# Side-chain swaps in a nanobody designed against a DJ-1/PfpI family protein

The target is a DJ-1/PfpI family protein from Bradyrhizobium.

Target sequence, possibly a single domain: MKIGIPVYDGVDMLDVAGPFEMFDWAGFDVEIVAAKPGMKRFRNRGFPFEVAKSFAECAQYDAVWIPGGDRAALTEIINDPHRTYFHFLTKQAPGAKYMCSVCEGAMLFASSGLLDGYFATTHWPSWSASRRSFRR

Starting nanobody, numbered sequentially: QVQLAESGGGLVQPGGSLRLSCSASGGSFDFLLVGWYRQAPGKQRELVASILDMGIGLTNYADSVKGRFTISRDNVEKRVYLEMNNLKPEDTAVYYCNARSFSSNYWGQGTQVTVSS

A model of the two together, with the target as the first chain:
């Protein structure tokens, strides 16, 4: 199973690092991807990290894990006239078994228009999952 | 702390079946990740199957066991199971139970599974 975590500037560290470690320990192939490659910064303290793979370069994931982040970062994504983050989600959803969100990532999932027709659950640390994929 | 104990190993002919059980004692059983690993003599320990519980239950299987093995978890009884069907000589190994969270990682002592004529 291949899992994509689409990150952005101002993303929450725990919403990325926690799931990443758990997916890796479980034996899944997990990737961090972003609209553009390069340096990003976690929310709050501005802890930098580098992303090597872009949305344009990634393959089809079996699951997409949508992390939360800074209110300013979420607002920028939601108001993006190019809707780059949401085009990635829309492109991935037909082939993904799971579209999941964590914390404020639920706002990004909801703003994509994909949430209609999905069952969502919120658990620790406030993520949600959908069982109603576009195939079943 | 939590202690894990495996049972259900043994000698079986090719094509046979076994059910491994892992019991937990001495603490809570709220692990995010449980799984089975195996190690044949002279080989690295490898993941056989895992259950990741992050609001949804995600299972993973090694390609060599897909369709033959089934992992399951019982949080009430504090157990992890591995149903092994259509066993092959290459499944011969010591099988280990594992339970993890961010701050903890527990292993059982292992149970021998031998598939031979």
């Amino acid at each position: 199973m291949k899992i994509g975590i689409p990150v952005y500037d101002g993303v929450d560290m725990l919403d990325v690092a926690g799931p990443f470690e758990m997916f890796d320990w479980a034996g899944f192939d997990v990737e961090i991807v972003a609209a553009k490659p390069g340096m990003k910064r976690f929310r709050n303290r501005g802890f930098p990290f580098e992303v090597a793979k872009s949305f344009a370069e990634c393959a089809q994931y079996d699951a997409v894990w949508i992390p939360g982040g800074d209110r300013a970062a979420l607002t920028e994504i939601i108001n993006d006239p190019h809707r780059t983050y949401f085009h990635f989600l829309t492109k991935q959803a037909p082939g993904a078994k799971y579209m999941c969100s964590v914390c404020e990532g639920a706002m990004l999932f909801a703003s994509s228009g994909l949430l209609d027709g999905y069952f969502a659950t919120t658990h620790w640390p406030s993520w949600s999952a959908s069982r109603r994929s576009f195939r079943r | 702390q939590v202690q894990l104990a495996e049972s259900g190993g043994g000698l079986v002919q090719p094509g046979g079946s076994l059910r491994l059980s892992c019991s937990a004692s001495g603490g809570s059983f709220d692990f995010l990740l449980v799984g089975w690993y195996r190690q044949a003599p002279g080989k690295q320990r490898e993941l056989v199957a895992s259950i990741l519980d992050m609001g949804i239950g995600l299972t993973n299987y090694a390609d060599s066991v897909k369709g033959r093995f089934t992992i399951s978890r019982d949080n009430v009884e504090k157990r992890v199971y591995l149903e092994m069907n259509n066993l092959k000589p290459e499944d011969t190994a010591v099988y280990y139970c594992n339970a993890r969270s961010f701050s903890s990682n527990y292993w059982g002592q292992g149970t021998q599974v031998t598939v031979s004529s």

All structures and binding outcomes described here come from computation, not from experiment.

## 1. Ser50→Tyr

The Ser50→Tyr variant is predicted to bind far more weakly than the starting design, which remains the baseline. Ser50, in the binder's CDR2, rests against target Ala26 and hydrogen-bonds to its backbone. With tyrosine, no reliable bound arrangement emerges. Its ring is probably too bulky for so close an approach to the target helix.

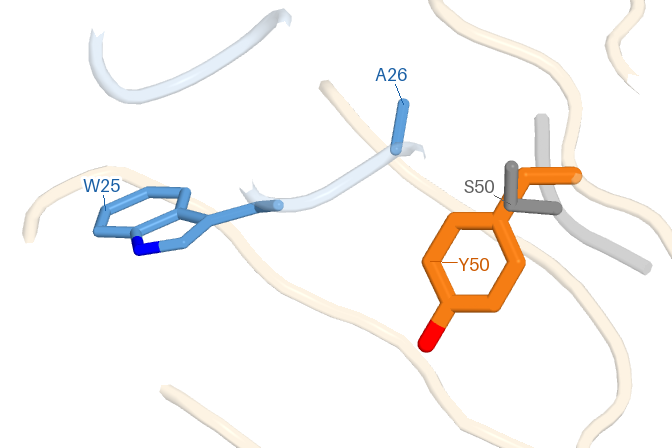
Ser50→Tyr beside target Trp25 and Ala26, with the old side chain gray, the new one orange and target residues blue. These views use one predicted model apiece and draw its polar contacts as dashes; only those that persist from model to model count as bonds in the text.

## 2. Leu32→Thr/Phe102→Leu

With Leu32→Thr/Phe102→Leu, predicted affinity is higher, and the pair enters the baseline. In CDR1, threonine keeps the leucine's contact with target Met22. In CDR3, Leu102 still lies against target Gly18 and Met22 but gives up the phenylalanine's contact with Trp124. Smaller side chains may fit this helix more comfortably, although this variant cannot credit either swap alone.

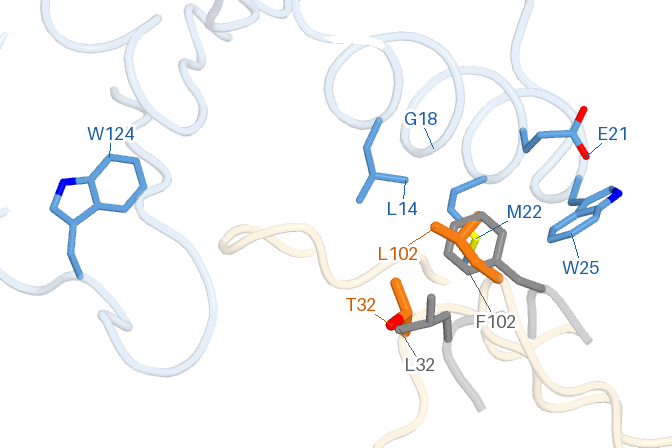
Leu32→Thr/Phe102→Leu with target Gly18, Met22, Trp25 and Trp124.

## 3. Arg100→Leu

Arg100→Leu comes out far behind in the prediction and is discarded. The CDR3 arginine lies against target Trp25, whereas the leucine variant cannot be placed on the target with confidence. Arginine's long, positively charged side chain pairs well with aromatic rings, and a shorter hydrocarbon may be unable to replace that interaction.

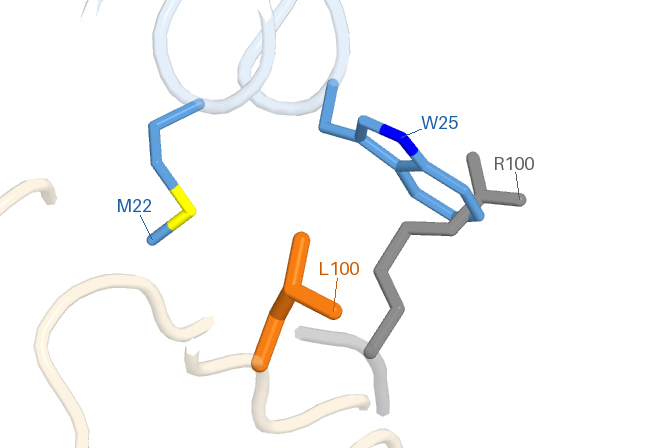
Arg100→Leu near target Met22 and Trp25.

## 4. Ser101→Asp

The Ser101→Asp variant is expected to be a stronger binder and becomes the baseline. Both serine and aspartate at this CDR3 position only graze target Met22 and Trp25, so the contacts do not explain the gain. An effect on the loop's shape or charge is possible.

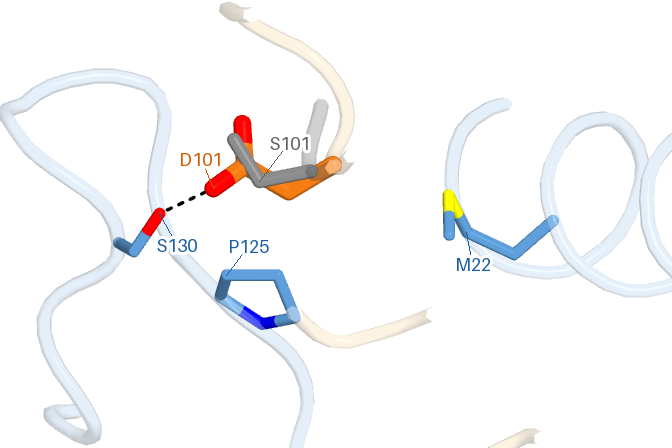
Ser101→Asp near target Met22, Pro125 and Ser130, with the old binder laid onto the new pose.

## 5. Met54→Glu

Predicted affinity is much lower with Met54→Glu, so methionine stays. In the baseline, this CDR2 residue nestles among target Pro19, Met22, Phe23, Trp65 and Trp124. The glutamate variant has no dependable binding mode, plausibly because burying a carboxylate among these nonpolar groups strips away its water without compensation.

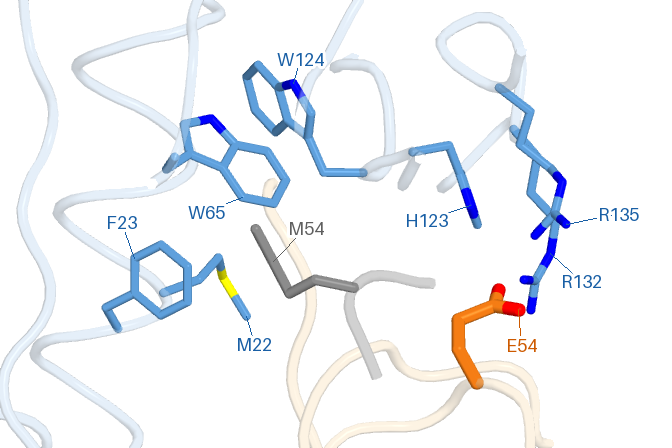
Met54→Glu near target Met22, Phe23, Trp65 and Trp124, with the variant laid onto the earlier design's pose.

## 6. Gly55→Thr

Gly55→Thr is predicted to bind more weakly and is not retained. The CDR2 glycine makes no persistent contact with the target, and threonine merely brushes target Trp65, Arg132 and Ser133. Glycine permits backbone angles that a β-branched residue resists, so the cost may lie in the loop's conformation.

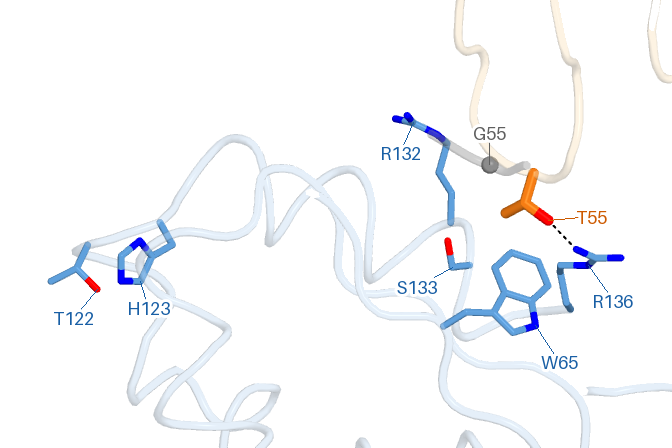
Gly55→Thr near target Trp65, Arg132 and Ser133.

## 7. Thr32→Gly/Ile56→Lys

The Thr32→Gly/Ile56→Lys variant comes out behind in the prediction, leaving the baseline unchanged. Where Thr32 sits against target Met22, glycine only skims Met22 and Trp127. In CDR2, Ile56 contacts target Tyr98 and Cys100, but lysine finds no lasting partner.

The binder also shifts: its Leu52 leaves target Ala26 and Phe28, and its Met54 leaves Pro19. Both swaps remove nonpolar contact, so either could be responsible.

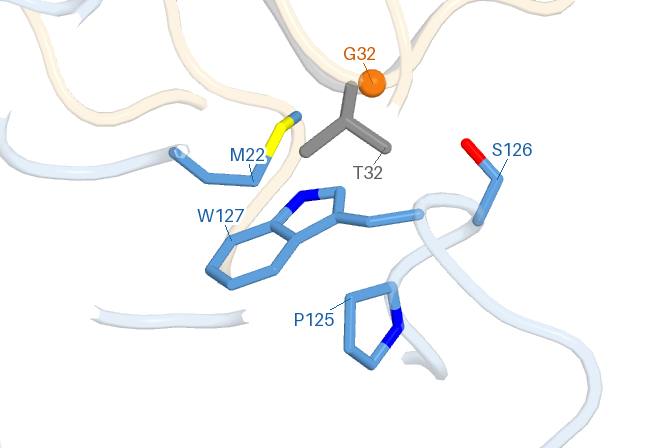
Thr32→Gly near target Met22, Pro125, Ser126 and Trp127.

## 8. Ile56→Gln

Ile56→Gln is expected to be a much weaker binder and is rejected. Glutamine retains only a glancing contact with target Tyr98. The binder's Met54 takes up Tyr98 and Cys100, the isoleucine's former partners, while losing target Pro19. Like lysine, glutamine has a polar tip and engages this strand surface poorly, which suggests a preference for a hydrophobic side chain.

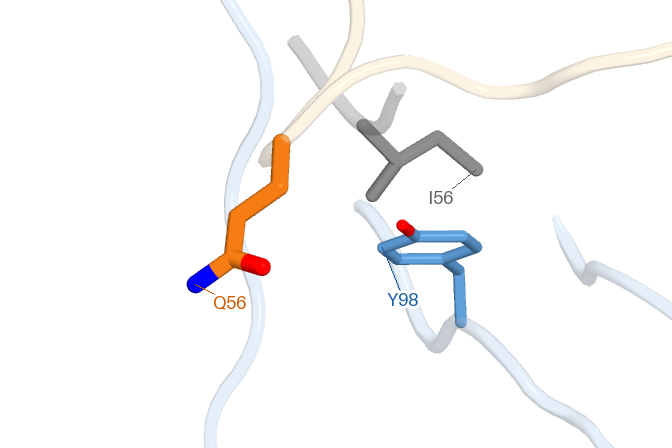
Ile56→Gln beside target Tyr98, with the old binder laid onto the new pose.

## 9. Thr32→Leu

Thr32→Leu, which restores the starting residue, lowers predicted affinity, and threonine is kept. Leucine now meets target Trp25 instead of Met22, and the binder moves. Binder Met54 reaches target Trp127, while the Gly57 backbone and Thr59 hydrogen-bond to target Tyr98 and Lys97, respectively.

In exchange, binder Ser50 and Asn60 lose their hydrogen bonds to the backbone of target Ala26, and Leu102 leaves target Gly18. The larger side chain appears to disturb this anchorage, supporting a role for threonine in the earlier paired gain.

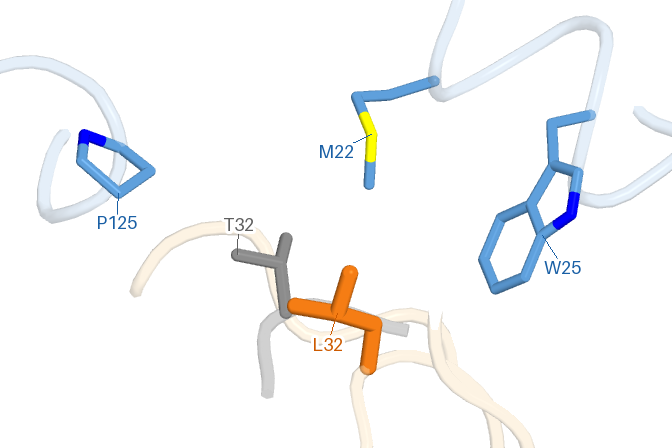
Thr32→Leu with target Met22, Trp25 and Pro125.

## 10. Leu52→Glu/Arg100→His

Leu52→Glu/Arg100→His is predicted to bind far more weakly, and neither swap is carried forward. Leu52 in CDR2 normally sits among target Met22, Phe23, Ala26 and Phe28, while Arg100 covers target Trp25. The variant yields no credible complex. Glutamate brings charge to a hydrophobic patch, and histidine lacks arginine's reach and steady positive charge, but their effects cannot be separated.

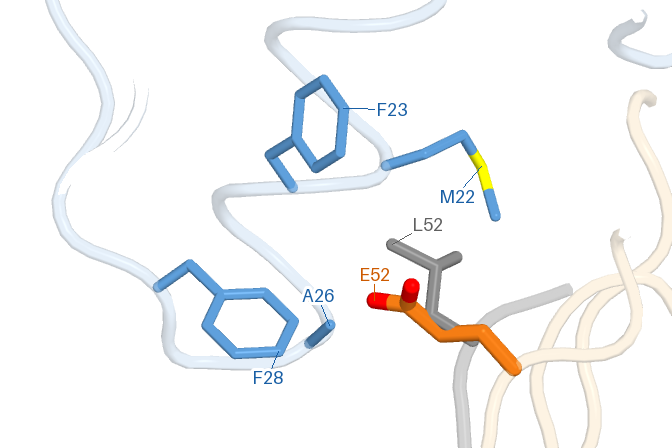
Leu52→Glu among target Met22, Phe23, Ala26 and Phe28, with the variant laid onto the earlier design's pose.

## 11. Leu33→Met

The Leu33→Met variant is expected to be a weaker binder, so the baseline stands. The CDR1 leucine spans target Met22, Trp25 and Ala26. Methionine keeps only Ala26, which binder Leu47 now also touches. Since both side chains are hydrophobic, leucine's branched shape is probably what suits this helical face.

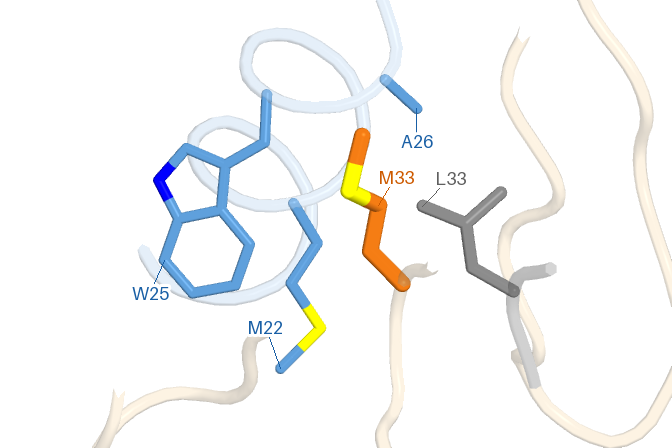
Leu33→Met against target Met22, Trp25 and Ala26.

## 12. Ser103→Pro

Ser103→Pro falls behind in the prediction and is set aside. Neither residue at this CDR3 position holds a stable contact with the target, so the contacts offer no explanation. Proline restricts the backbone and might alter how the neighbouring binder residues are presented.

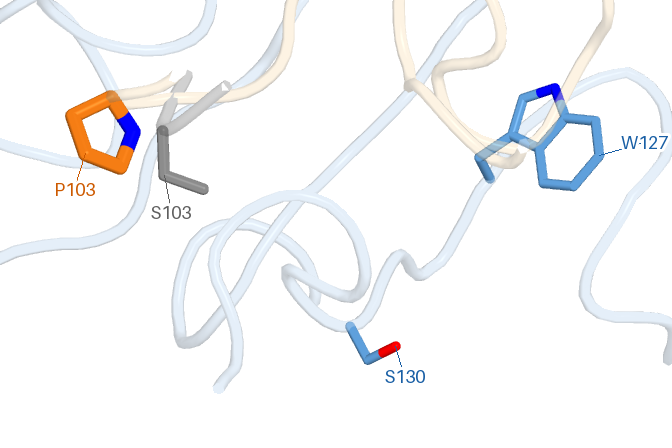
Ser103→Pro, shown with target Trp127 and Ser130.

## 13. Leu58→Trp

Leu58→Trp is predicted to bind more tightly and joins the baseline. The CDR2 leucine contacts target Met1, Phe28 and Tyr98. Tryptophan preserves these contacts and extends to Ile3, Phe23, Ala63 and Cys100. The binder shifts, and its Met54 loses target Pro19 and Trp124. The broad indole ring seems to fill a hydrophobic hollow between helix and strands well enough to outweigh those losses.

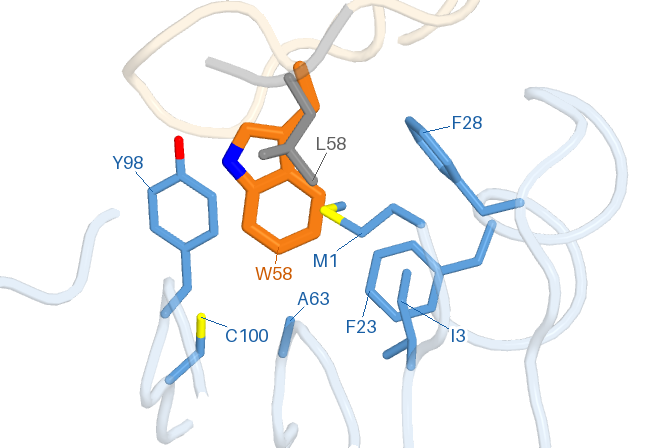
Leu58→Trp among target Met1, Ile3, Phe23, Phe28, Ala63, Tyr98 and Cys100.

## 14. Gly55→Ile

With Gly55→Ile, predicted affinity is far lower, and glycine remains. In this baseline, glycine only grazes target His123. Isoleucine settles against target Cys100, and binder Met54 regains target Trp124, so the added contacts do not account for the outcome. Isoleucine, like threonine, is β-branched, and both results are consistent with strain in CDR2.

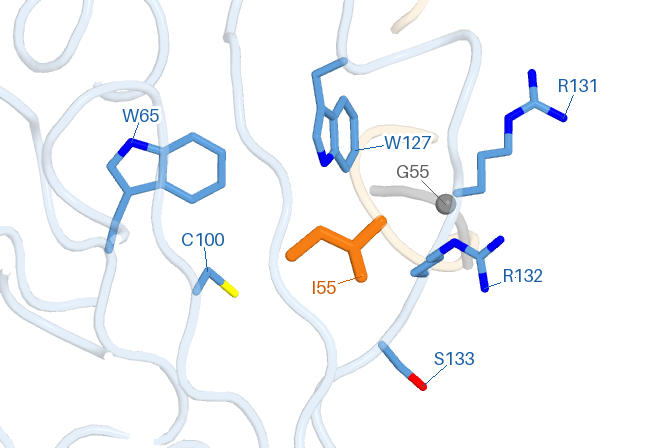
Gly55→Ile near target Trp65, Cys100 and Trp127, with the old binder laid onto the new pose.

## 15. Thr32→Ser

Thr32→Ser comes out about level in the prediction, and the baseline keeps threonine. Thr32 here contacts target Met22 and Trp127. Serine loses Met22, retains Trp127 and hydrogen-bonds to target Ser126. Binder Asp53 also bonds to Ser126, and Met54 gains target Pro125 and Trp127. These additions may offset the missing methyl group, suggesting that either small hydroxyl side chain suits the position.

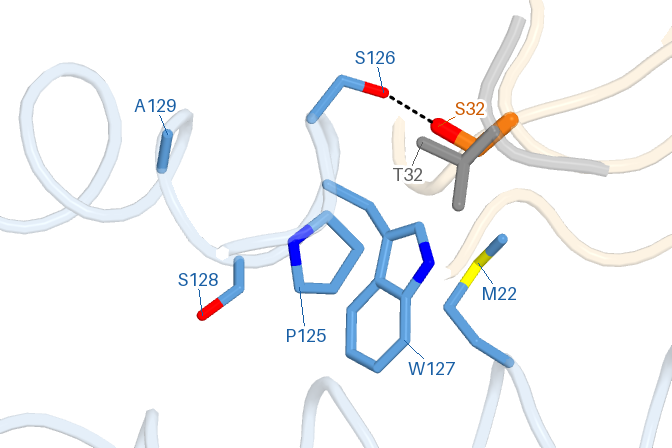
Thr32→Ser near target Met22, Pro125, Ser126 and Trp127.

## The resulting design and the target's preferences

The best design overall is variant 13, carrying Leu32→Thr/Leu58→Trp/Ser101→Asp/Phe102→Leu. It is predicted to bind far more tightly than the starting nanobody, although confidence in its modelled interface is only moderate.

Final sequence: QVQLAESGGGLVQPGGSLRLSCSASGGSFDFTLVGWYRQAPGKQRELVASILDMGIGWTNYADSVKGRFTISRDNVEKRVYLEMNNLKPEDTAVYYCNARDLSSNYWGQGTQVTVSS

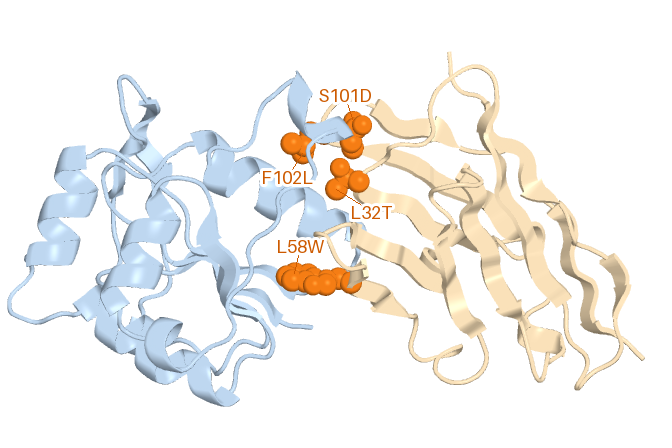
The whole final complex, with the target pale blue, the binder pale orange and the side chains that differ from the start as orange spheres.

The predictions favor a largely hydrophobic interface, fitted to the target helix bearing Met22, Phe23, Trp25 and Ala26 and to the adjacent strands. In the binder's CDR2, they favor a large aromatic at 58, with nonpolar Met54 against target Phe23 and Trp65 and Ile56 against Tyr98. Leu52 belongs to the same cluster, although it is never varied alone.

Along the target helix, the predictions favor branched Leu33, a small hydroxyl residue at binder position 32, and Arg100 against target Trp25. Binder Ser50 and the untested framework residue Asn60 hydrogen-bond to the backbone of target Ala26. Asp101 is preferred to serine for reasons that remain unclear, and Leu102 is compatible with the fit without being shown to improve it.

The binder swaps to avoid, on these predictions, are charged or polar residues in the hydrophobic CDR2 cluster, a bulky ring at 50, leucine at 32 or 100, methionine at 33, β-branched replacements for Gly55 and proline at 103.